Engineer: Let's set out the two proteins first. The target is phosphotriesterase-related protein from Mycoplasmoides pneumoniae, possibly just one domain of it, and the binder is a 73-residue minibinder.
Target sequence: MDPPNVGRDVKRMVAIAEQLKGKLNIIMATGFHKAAFYDKGSSWLAQVPVNEIVPMLVAEIEEGMDLYNYSGPVVKRGKAKAGIIKAGTGYAAIDRLELKALEAVAITSITTGAPVLVHTQLGTMAYEAVQHLIDFGVNPRKI
Starting binder sequence: GPDFSRYAFSDSGVVVALRVKSKSDEDVTKKMVDVILDAVKKFKEKNPKEPVAVVVDFNKGLLYLEINIFPLN

Engineer: Where does the binder sit?

Analyst: On a mostly greasy patch of the target with charged residues around it. The binder's helix 1 lies against the target's Arg12, Ala15, Ile16, Gln19 and Leu20. Its strand 3 pairs, backbone to backbone, with the target's Asn25 and Ile27. At one end, binder residues 57 to 60 meet the target's loop at Val6 to Asp9, with His33 nearby. Binder Glu66 reaches the target's Lys86 and His119. All of this is computed, not measured: the interfaces are model-generated, and a scoring model predicts the binding effects from them. The starting design is the first reference.

Engineer: Take T29L, in helix 1, with V54N, in strand 3. Does binding survive these substitutions intact?

Analyst: No, it weakens, and the predicted loss is large. In the reference, Thr29 hydrogen-bonds to the target's Arg12 and rests on Ala15 and Ile16, while Val54 covers Ile26 and pairs with the strand at Asn25 and Ile27. The variant gives no reliable pose, so its contacts can't be read. One inference is that leucine gives up a hydrogen bond and asparagine puts a polar group on a greasy spot. The two aren't separated, and the reference stays.

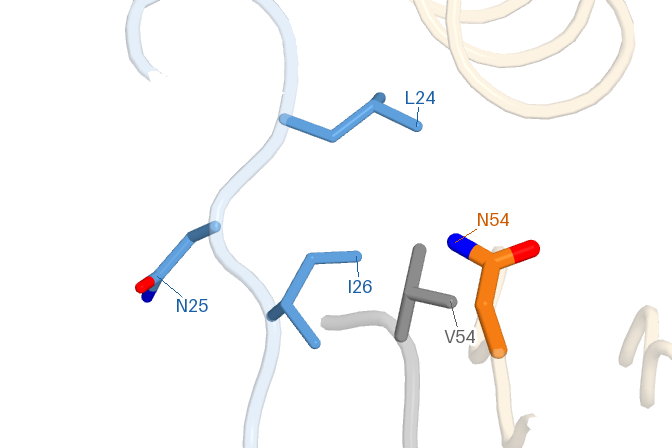
V54N with the target's Leu24, Asn25 and Ile26, the variant laid onto the earlier design's pose; the old side chain is gray, the new one orange and the target's residues blue. Dashes in these pictures mark polar contacts in a single prediction; some don't hold up in repeat predictions, and the text doesn't count them.

Engineer: Next, N59D at the end of strand 3 with K60D in the loop after it. What's the likely effect?

Analyst: Likely no real change in binding. Asn59 hydrogen-bonds to the backbone of the target's Val6; Asp59 touches His33 instead. Lys60 pairs through its backbone with Gly7 and lies against Asp9, and Asp60 loses both contacts. The contacts alone would suggest a loss, so they don't explain the level result. The reference stays.

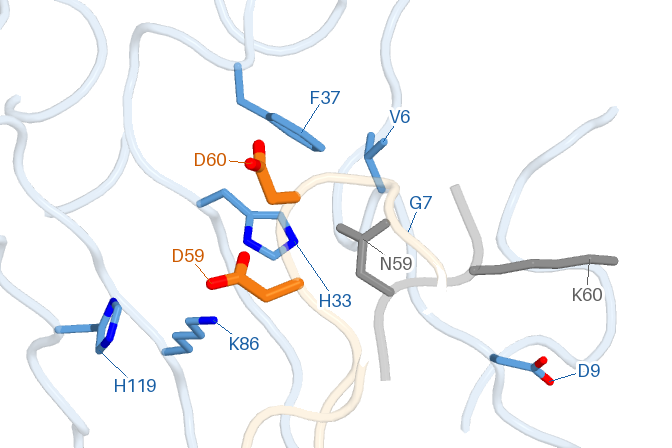
N59D and K60D with the target's Val6, Gly7, Asp9, His33, Phe37, Lys86 and His119.

Engineer: Can V55W, in strand 3, together with E66Q, in strand 4, be regarded as beneficial for engagement of the target?

Analyst: No, the pair is predicted to be detrimental. Val55 sits on the target's Ile27 and Ile84; Glu66 forms a salt bridge with Lys86 and hydrogen-bonds to His119. The variant's pose is too uncertain to show what replaces them. Glutamine has no charge to offer Lys86, and tryptophan is far bulkier than valine, so either may contribute. The reference is unchanged.

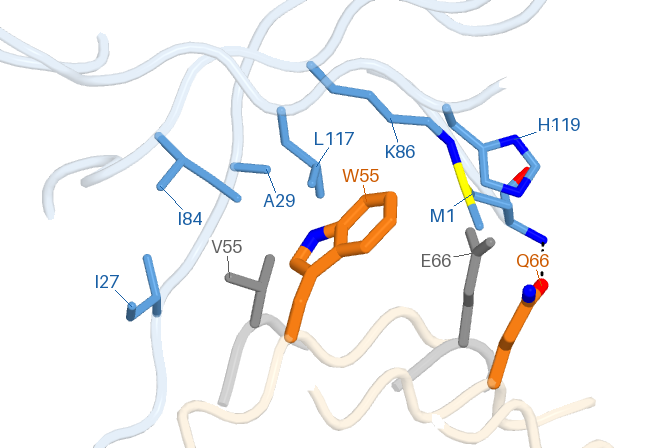
V55W and E66Q with the target's Met1, Ile27, Ala29, Ile84, Lys86, Leu117 and His119.

Engineer: Now V28L, in helix 1, and G61D, in the loop after strand 3. Does this variant weaken or strengthen the association of the binder with the target?

Analyst: It strengthens it, by prediction. Position 28 lies against the target's Arg12 before and after, but leucine has more greasy surface to lay along that side chain. Asp61, like Gly61, makes only slight contact near Gly7, now also near Val6. Binder Val56 gains contact with Met13. The larger side chain at 28 may help, but the credit can't be divided. Both substitutions carry forward in the new reference.

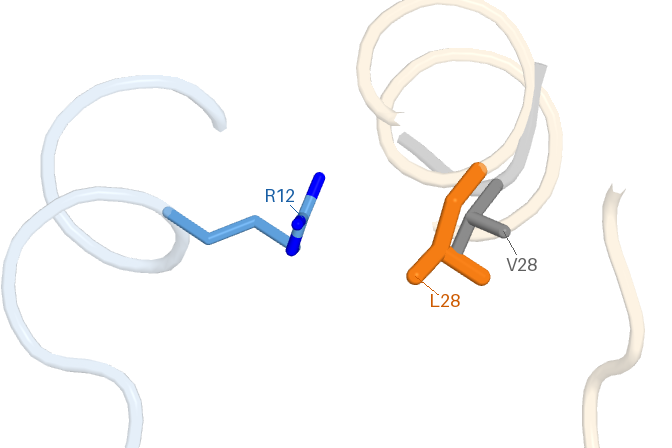
V28L with the target's Arg12, the old binder laid onto the new pose.

Engineer: Does binding survive L18I, in strand 2, and K42Q, in helix 1, intact?

Analyst: Yes, intact, as far as the predictions tell. Neither position has a steady contact with the target, before or after. That fits the result: these are mild changes away from the working surface. They aren't carried forward.

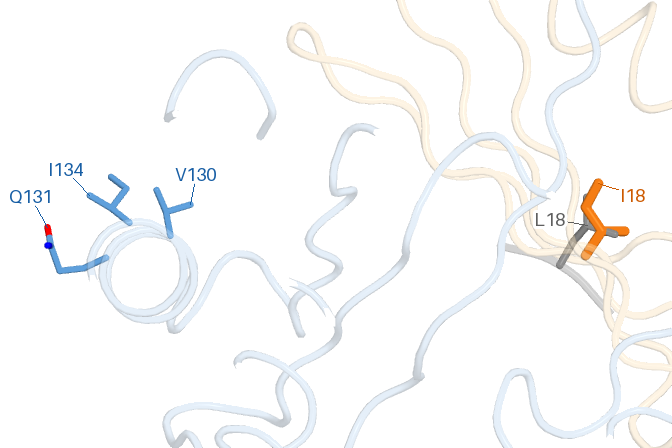
L18I with the target's Val130, Gln131 and Ile134.

Engineer: V56I is a single substitution in the middle of strand 3. What's its likely effect?

Analyst: Likely a gain in binding. Val56 touches the target's Met13 and Ile26 and pairs through its backbone with Ile27. Ile56 keeps all of that and adds Ile16, while binder Phe58 also gains contact with Met13. The inference is simple: one more carbon fills more of a greasy pocket. As the only change, it earns the credit, and it joins the reference.

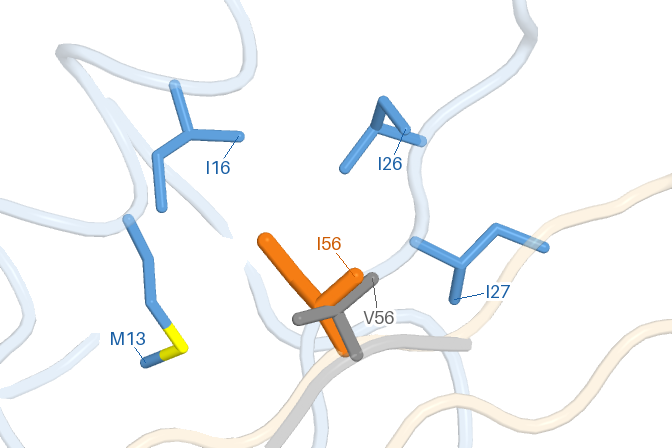
V56I with the target's Met13, Ile16, Ile26 and Ile27.

Engineer: Two helix 1 positions next, T29W and I36V. Can they be regarded as beneficial for engagement of the target?

Analyst: No, they are detrimental, with a large predicted loss. Thr29 hydrogen-bonds to the target's Arg12 and sits on Ala15; Ile36 covers Leu20. No trustworthy pose emerges for the variant. Tryptophan is probably too bulky for a place that holds threonine, though I36V also trims greasy surface and isn't tested apart. The reference stays.

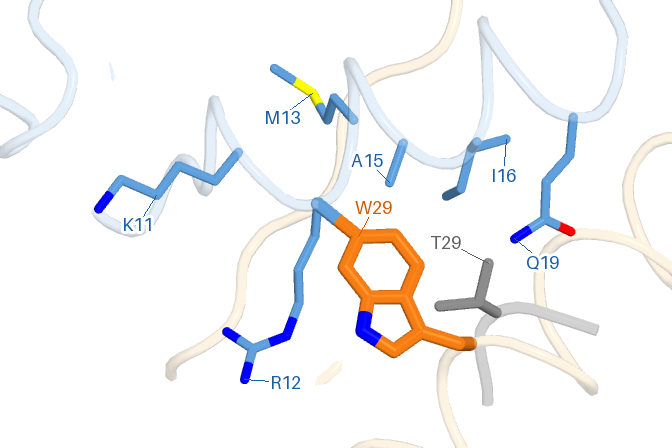
T29W with the target's Lys11, Arg12, Met13, Ala15, Ile16 and Gln19.

Engineer: Does the variant with L28F and M32E, both in helix 1, weaken or strengthen the association of the binder with the target?

Analyst: It weakens it, by a wide predicted margin. Phe28 still lies against the target's Arg12. Met32 touches Arg12 and Ile16; Glu32 keeps Ile16 and gains a salt bridge with Arg12. Yet Thr29 loses its hydrogen bond to Arg12, and Asp25 loses its backbone hydrogen bond there. New contacts at binder Ala53 and Lys60 don't make up for it. A charge set against greasy Ile16 is a plausible cost, but the pair can't be untangled. The reference stays.

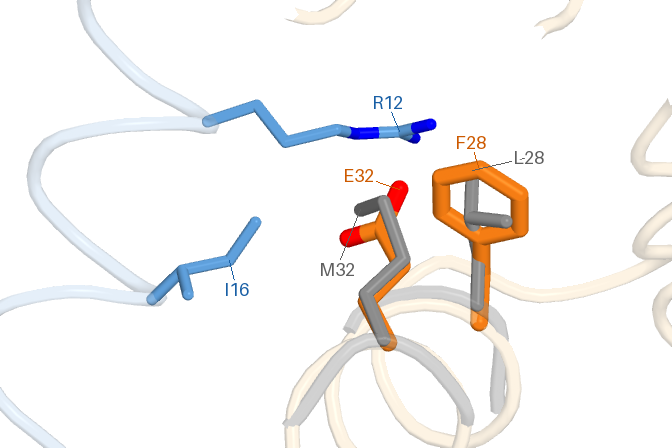
L28F and M32E with the target's Arg12 and Ile16.

Engineer: N59V stands alone, at the end of strand 3. Does binding survive it intact?

Analyst: No, it is predicted to weaken. Asn59 hydrogen-bonds to the backbone of the target's Val6 and touches Gly7. Val59 does neither and leans on His33, and binder Leu37 loses Leu24. Valine can't make that hydrogen bond, but this can't be the whole reason, since Asp59 also lacked it in the variant that came out level. The reference keeps Asn59.

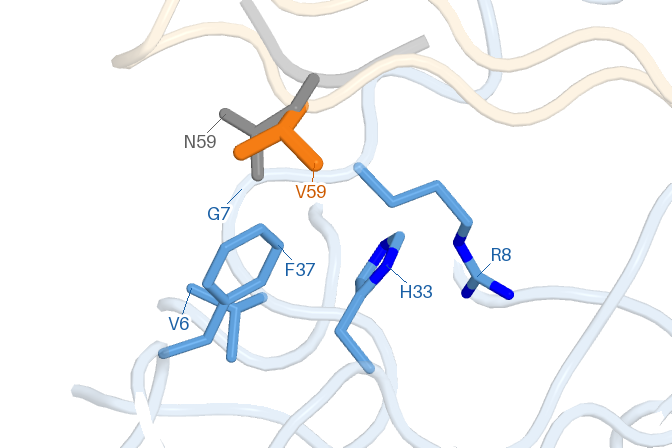
N59V with the target's Val6, Gly7, Arg8, His33 and Phe37.

Engineer: What's the likely effect of D25Y, in the loop before helix 1, with K60N, in the loop after strand 3?

Analyst: Likely a loss in binding, and a large one. Asp25 holds the target's Arg12 with a salt bridge and a backbone hydrogen bond. Tyr25 keeps the backbone bond and adds one from its side chain to Arg12's backbone, but has no charge to pair. Asn60 keeps Lys60's contacts with Gly7 and Asp9, without the positive charge that suits Asp9. The whole pose shifts too. Lost charge pairing is a reasonable inference, shared between the two sites. The reference stays.

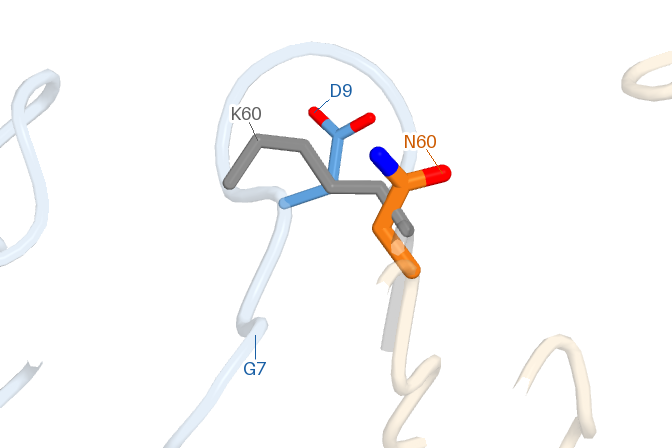
K60N with the target's Gly7 and Asp9, the old binder laid onto the new pose.

Engineer: I56L is another single substitution in strand 3. Can it be regarded as beneficial for engagement of the target?

Analyst: No, it is detrimental, with a large predicted loss. Leu56 still touches the target's Met13 and Ile26 but loses Ile16 and the backbone pairing with Ile27. Binder Phe58 also loses its backbone bond with Asp9, while Val52 gains one to Asn25. Leucine is as greasy as isoleucine and the same size, so the difference probably lies in shape. The reference keeps Ile56.

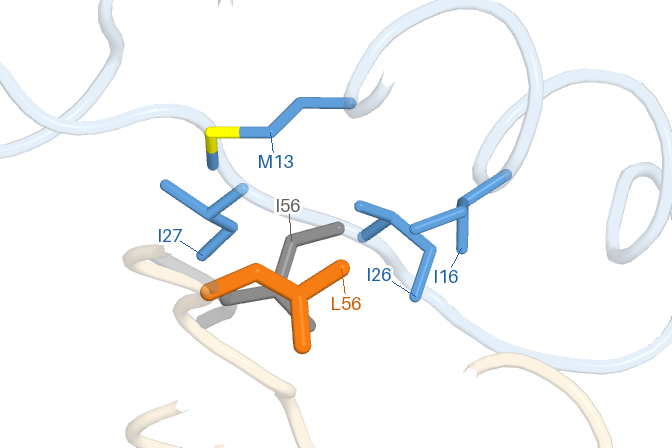
I56L with the target's Met13, Ile16, Ile26 and Ile27.

Engineer: Four together: D25N, I36V, N59S and K60E. Does this variant weaken or strengthen the association of the binder with the target?

Analyst: It weakens it, and heavily, by prediction. Asn25 still hydrogen-bonds to the target's Arg12, but the salt bridge is gone. Val36 keeps Leu20. Ser59 loses the bond to Val6's backbone, and Glu60 brings a negative charge close to Asp9. Two worsened charge pairings are the likeliest reason, though no single substitution can be blamed. The reference stays.

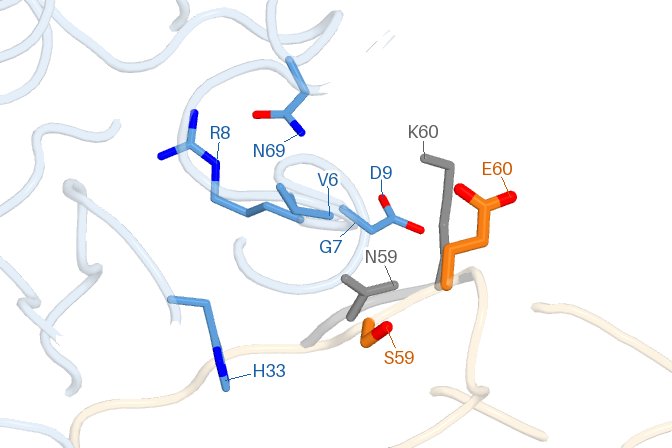
N59S and K60E with the target's Val6, Gly7, Arg8, Asp9, His33 and Asn69.

Engineer: Does binding survive T29V, in helix 1, and N59H, at the end of strand 3, intact?

Analyst: No, it is expected to weaken. Val29 touches the target's Ala15 and Ile16 but can't hydrogen-bond to Arg12 as Thr29 does. His59 keeps the bond to Val6's backbone and the contact with Gly7, and adds Phe37. Asp25 and Met32 also lose contacts with Arg12. The missing hydroxyl at 29 is the more visible fault, though not an isolated one. The reference stays.

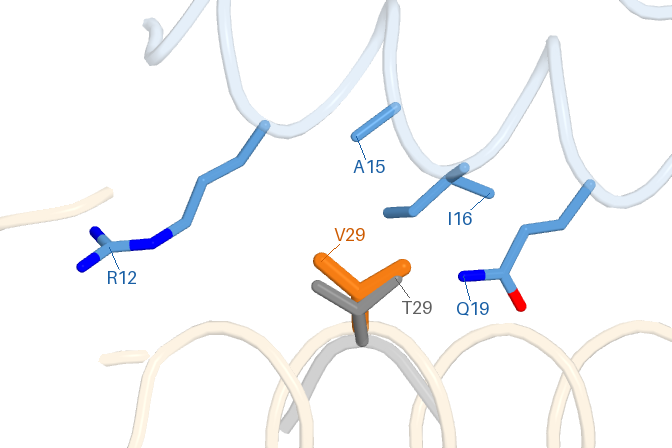
T29V with the target's Arg12, Ala15, Ile16 and Gln19.

Engineer: Another four: V15Y in strand 2, V52S and F58Y in strand 3, and F70L in strand 4. What's the likely effect?

Analyst: Likely a gain in binding. Val15 has no steady contact, whereas Tyr15 reaches the target's His119, ring to ring. Ser52 gains a backbone hydrogen bond to Asn25. Tyr58 keeps Phe58's contacts with Asp9, Arg12 and Met13. Leu70 gives up most of Phe70's contact with Leu117. Neighbors Ala53, Val54 and Asp61 pick up Ile27, Leu24 and Gly7. The added contacts fit the gain, but it belongs to the set. All four enter the new reference.

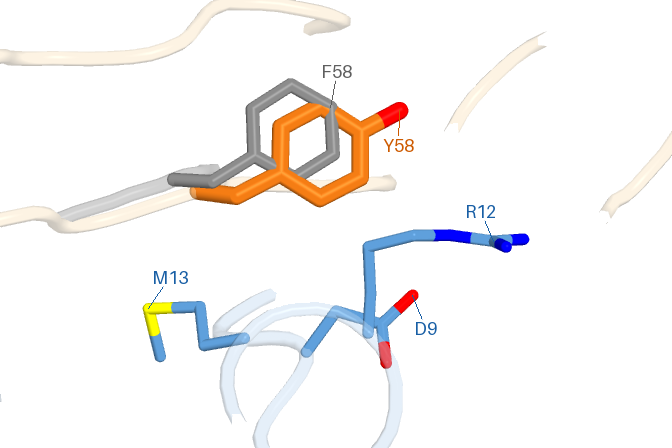
F58Y with the target's Asp9, Arg12 and Met13.

Engineer: Can N59D, at the end of strand 3, with Y64L, in strand 4, be regarded as beneficial for engagement of the target?

Analyst: Yes, the pair is predicted to be beneficial. Asp59 loses the hydrogen bond to the target's Val6 but keeps Gly7. Position 64 has no steady contact with either side chain. The contacts don't explain the gain, and it can't be assigned to one substitution. Both carry forward.

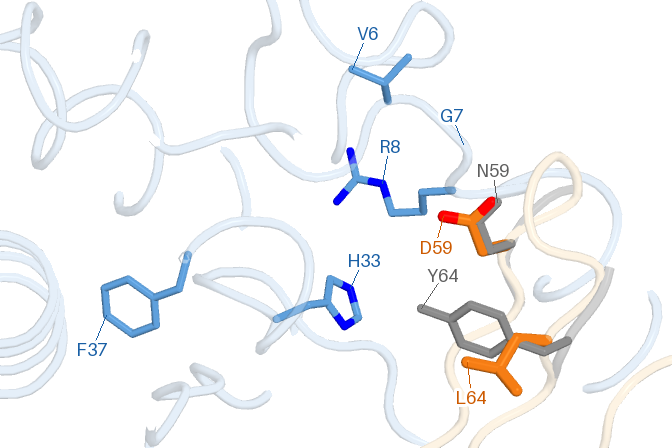
N59D and Y64L with the target's Val6, Gly7, Arg8, His33 and Phe37.

Engineer: And T29V and V40S in helix 1, I56V in strand 3 and E66P in strand 4: does this variant weaken or strengthen the association of the binder with the target?

Analyst: It weakens it, with a large predicted loss. Val29 loses the hydrogen bond to the target's Arg12, Val56 loses Ile16, and Pro66 loses both Lys86 and His119. Ser40 still touches Leu24. Tyr58 gains a hydrogen bond to Arg12 but drops its backbone bond with Asp9, and Asp59 and Asp61 come away from Gly7. Proline has no charge for Lys86, a likely part of a shared loss. The reference stands.

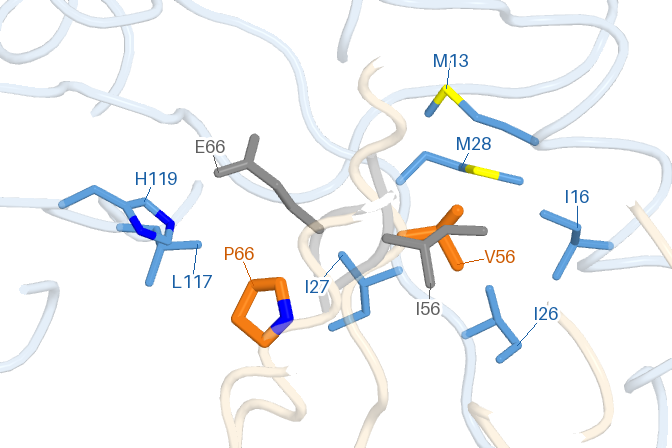
I56V and E66P with the target's Met13, Ile16, Ile26, Ile27, Met28, Leu117 and His119.

Engineer: Which design is best overall, then?

Analyst: The reference that carries V15Y, V28L, V52S, V56I, F58Y, N59D, G61D, Y64L and F70L. It is predicted to bind far better than the start, with a confident modelled interface. Whether it binds in reality is unknown.
Final binder sequence: GPDFSRYAFSDSGVYVALRVKSKSDEDLTKKMVDVILDAVKKFKEKNPKEPSAVVIDYDKDLLLLEINILPLN

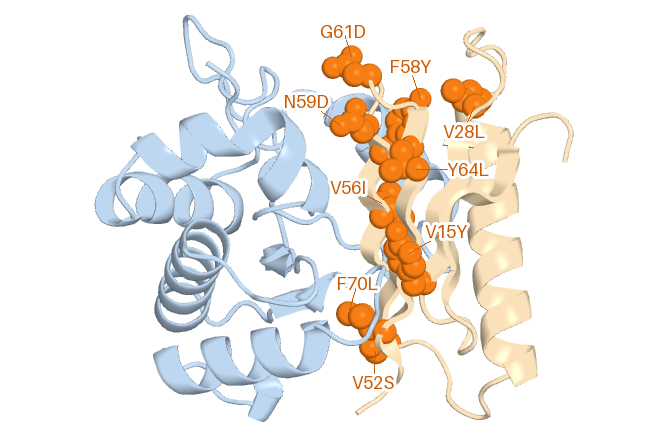
The whole final complex, target pale blue and binder pale orange, with the side chains that differ from the start as orange spheres.

Engineer: What does this target want from a binder?

Analyst: The predictions favor a greasy core with well-placed charges around it. The clearest lesson is at 56, where single substitutions favor isoleucine over both valine and leucine, against the target's Met13, Ile16 and Ile26. Greasy side chains at 33, 36, 37 and 40 cover Leu20 and Leu24, and strand 3 should keep its backbone pairing with Asn25 and Ile27.

Around Arg12, the predictions favor leucine at 28, threonine at 29 and aspartate at 25. Every replacement tried at 29 or 25 sits in a losing variant, but always with other substitutions. The same doubt covers glutamate at 66, which suits Lys86 and His119.

Near Asp9, lysine at 60 makes sense by charge, though Asp60 came out level in one pair. At 59, valine alone is unfavorable and aspartate is accepted, for reasons the contacts don't show. What to avoid, then, is bulk at 29, lost charge partners for Arg12 and Lys86, and trimming or reshaping the side chain at 56.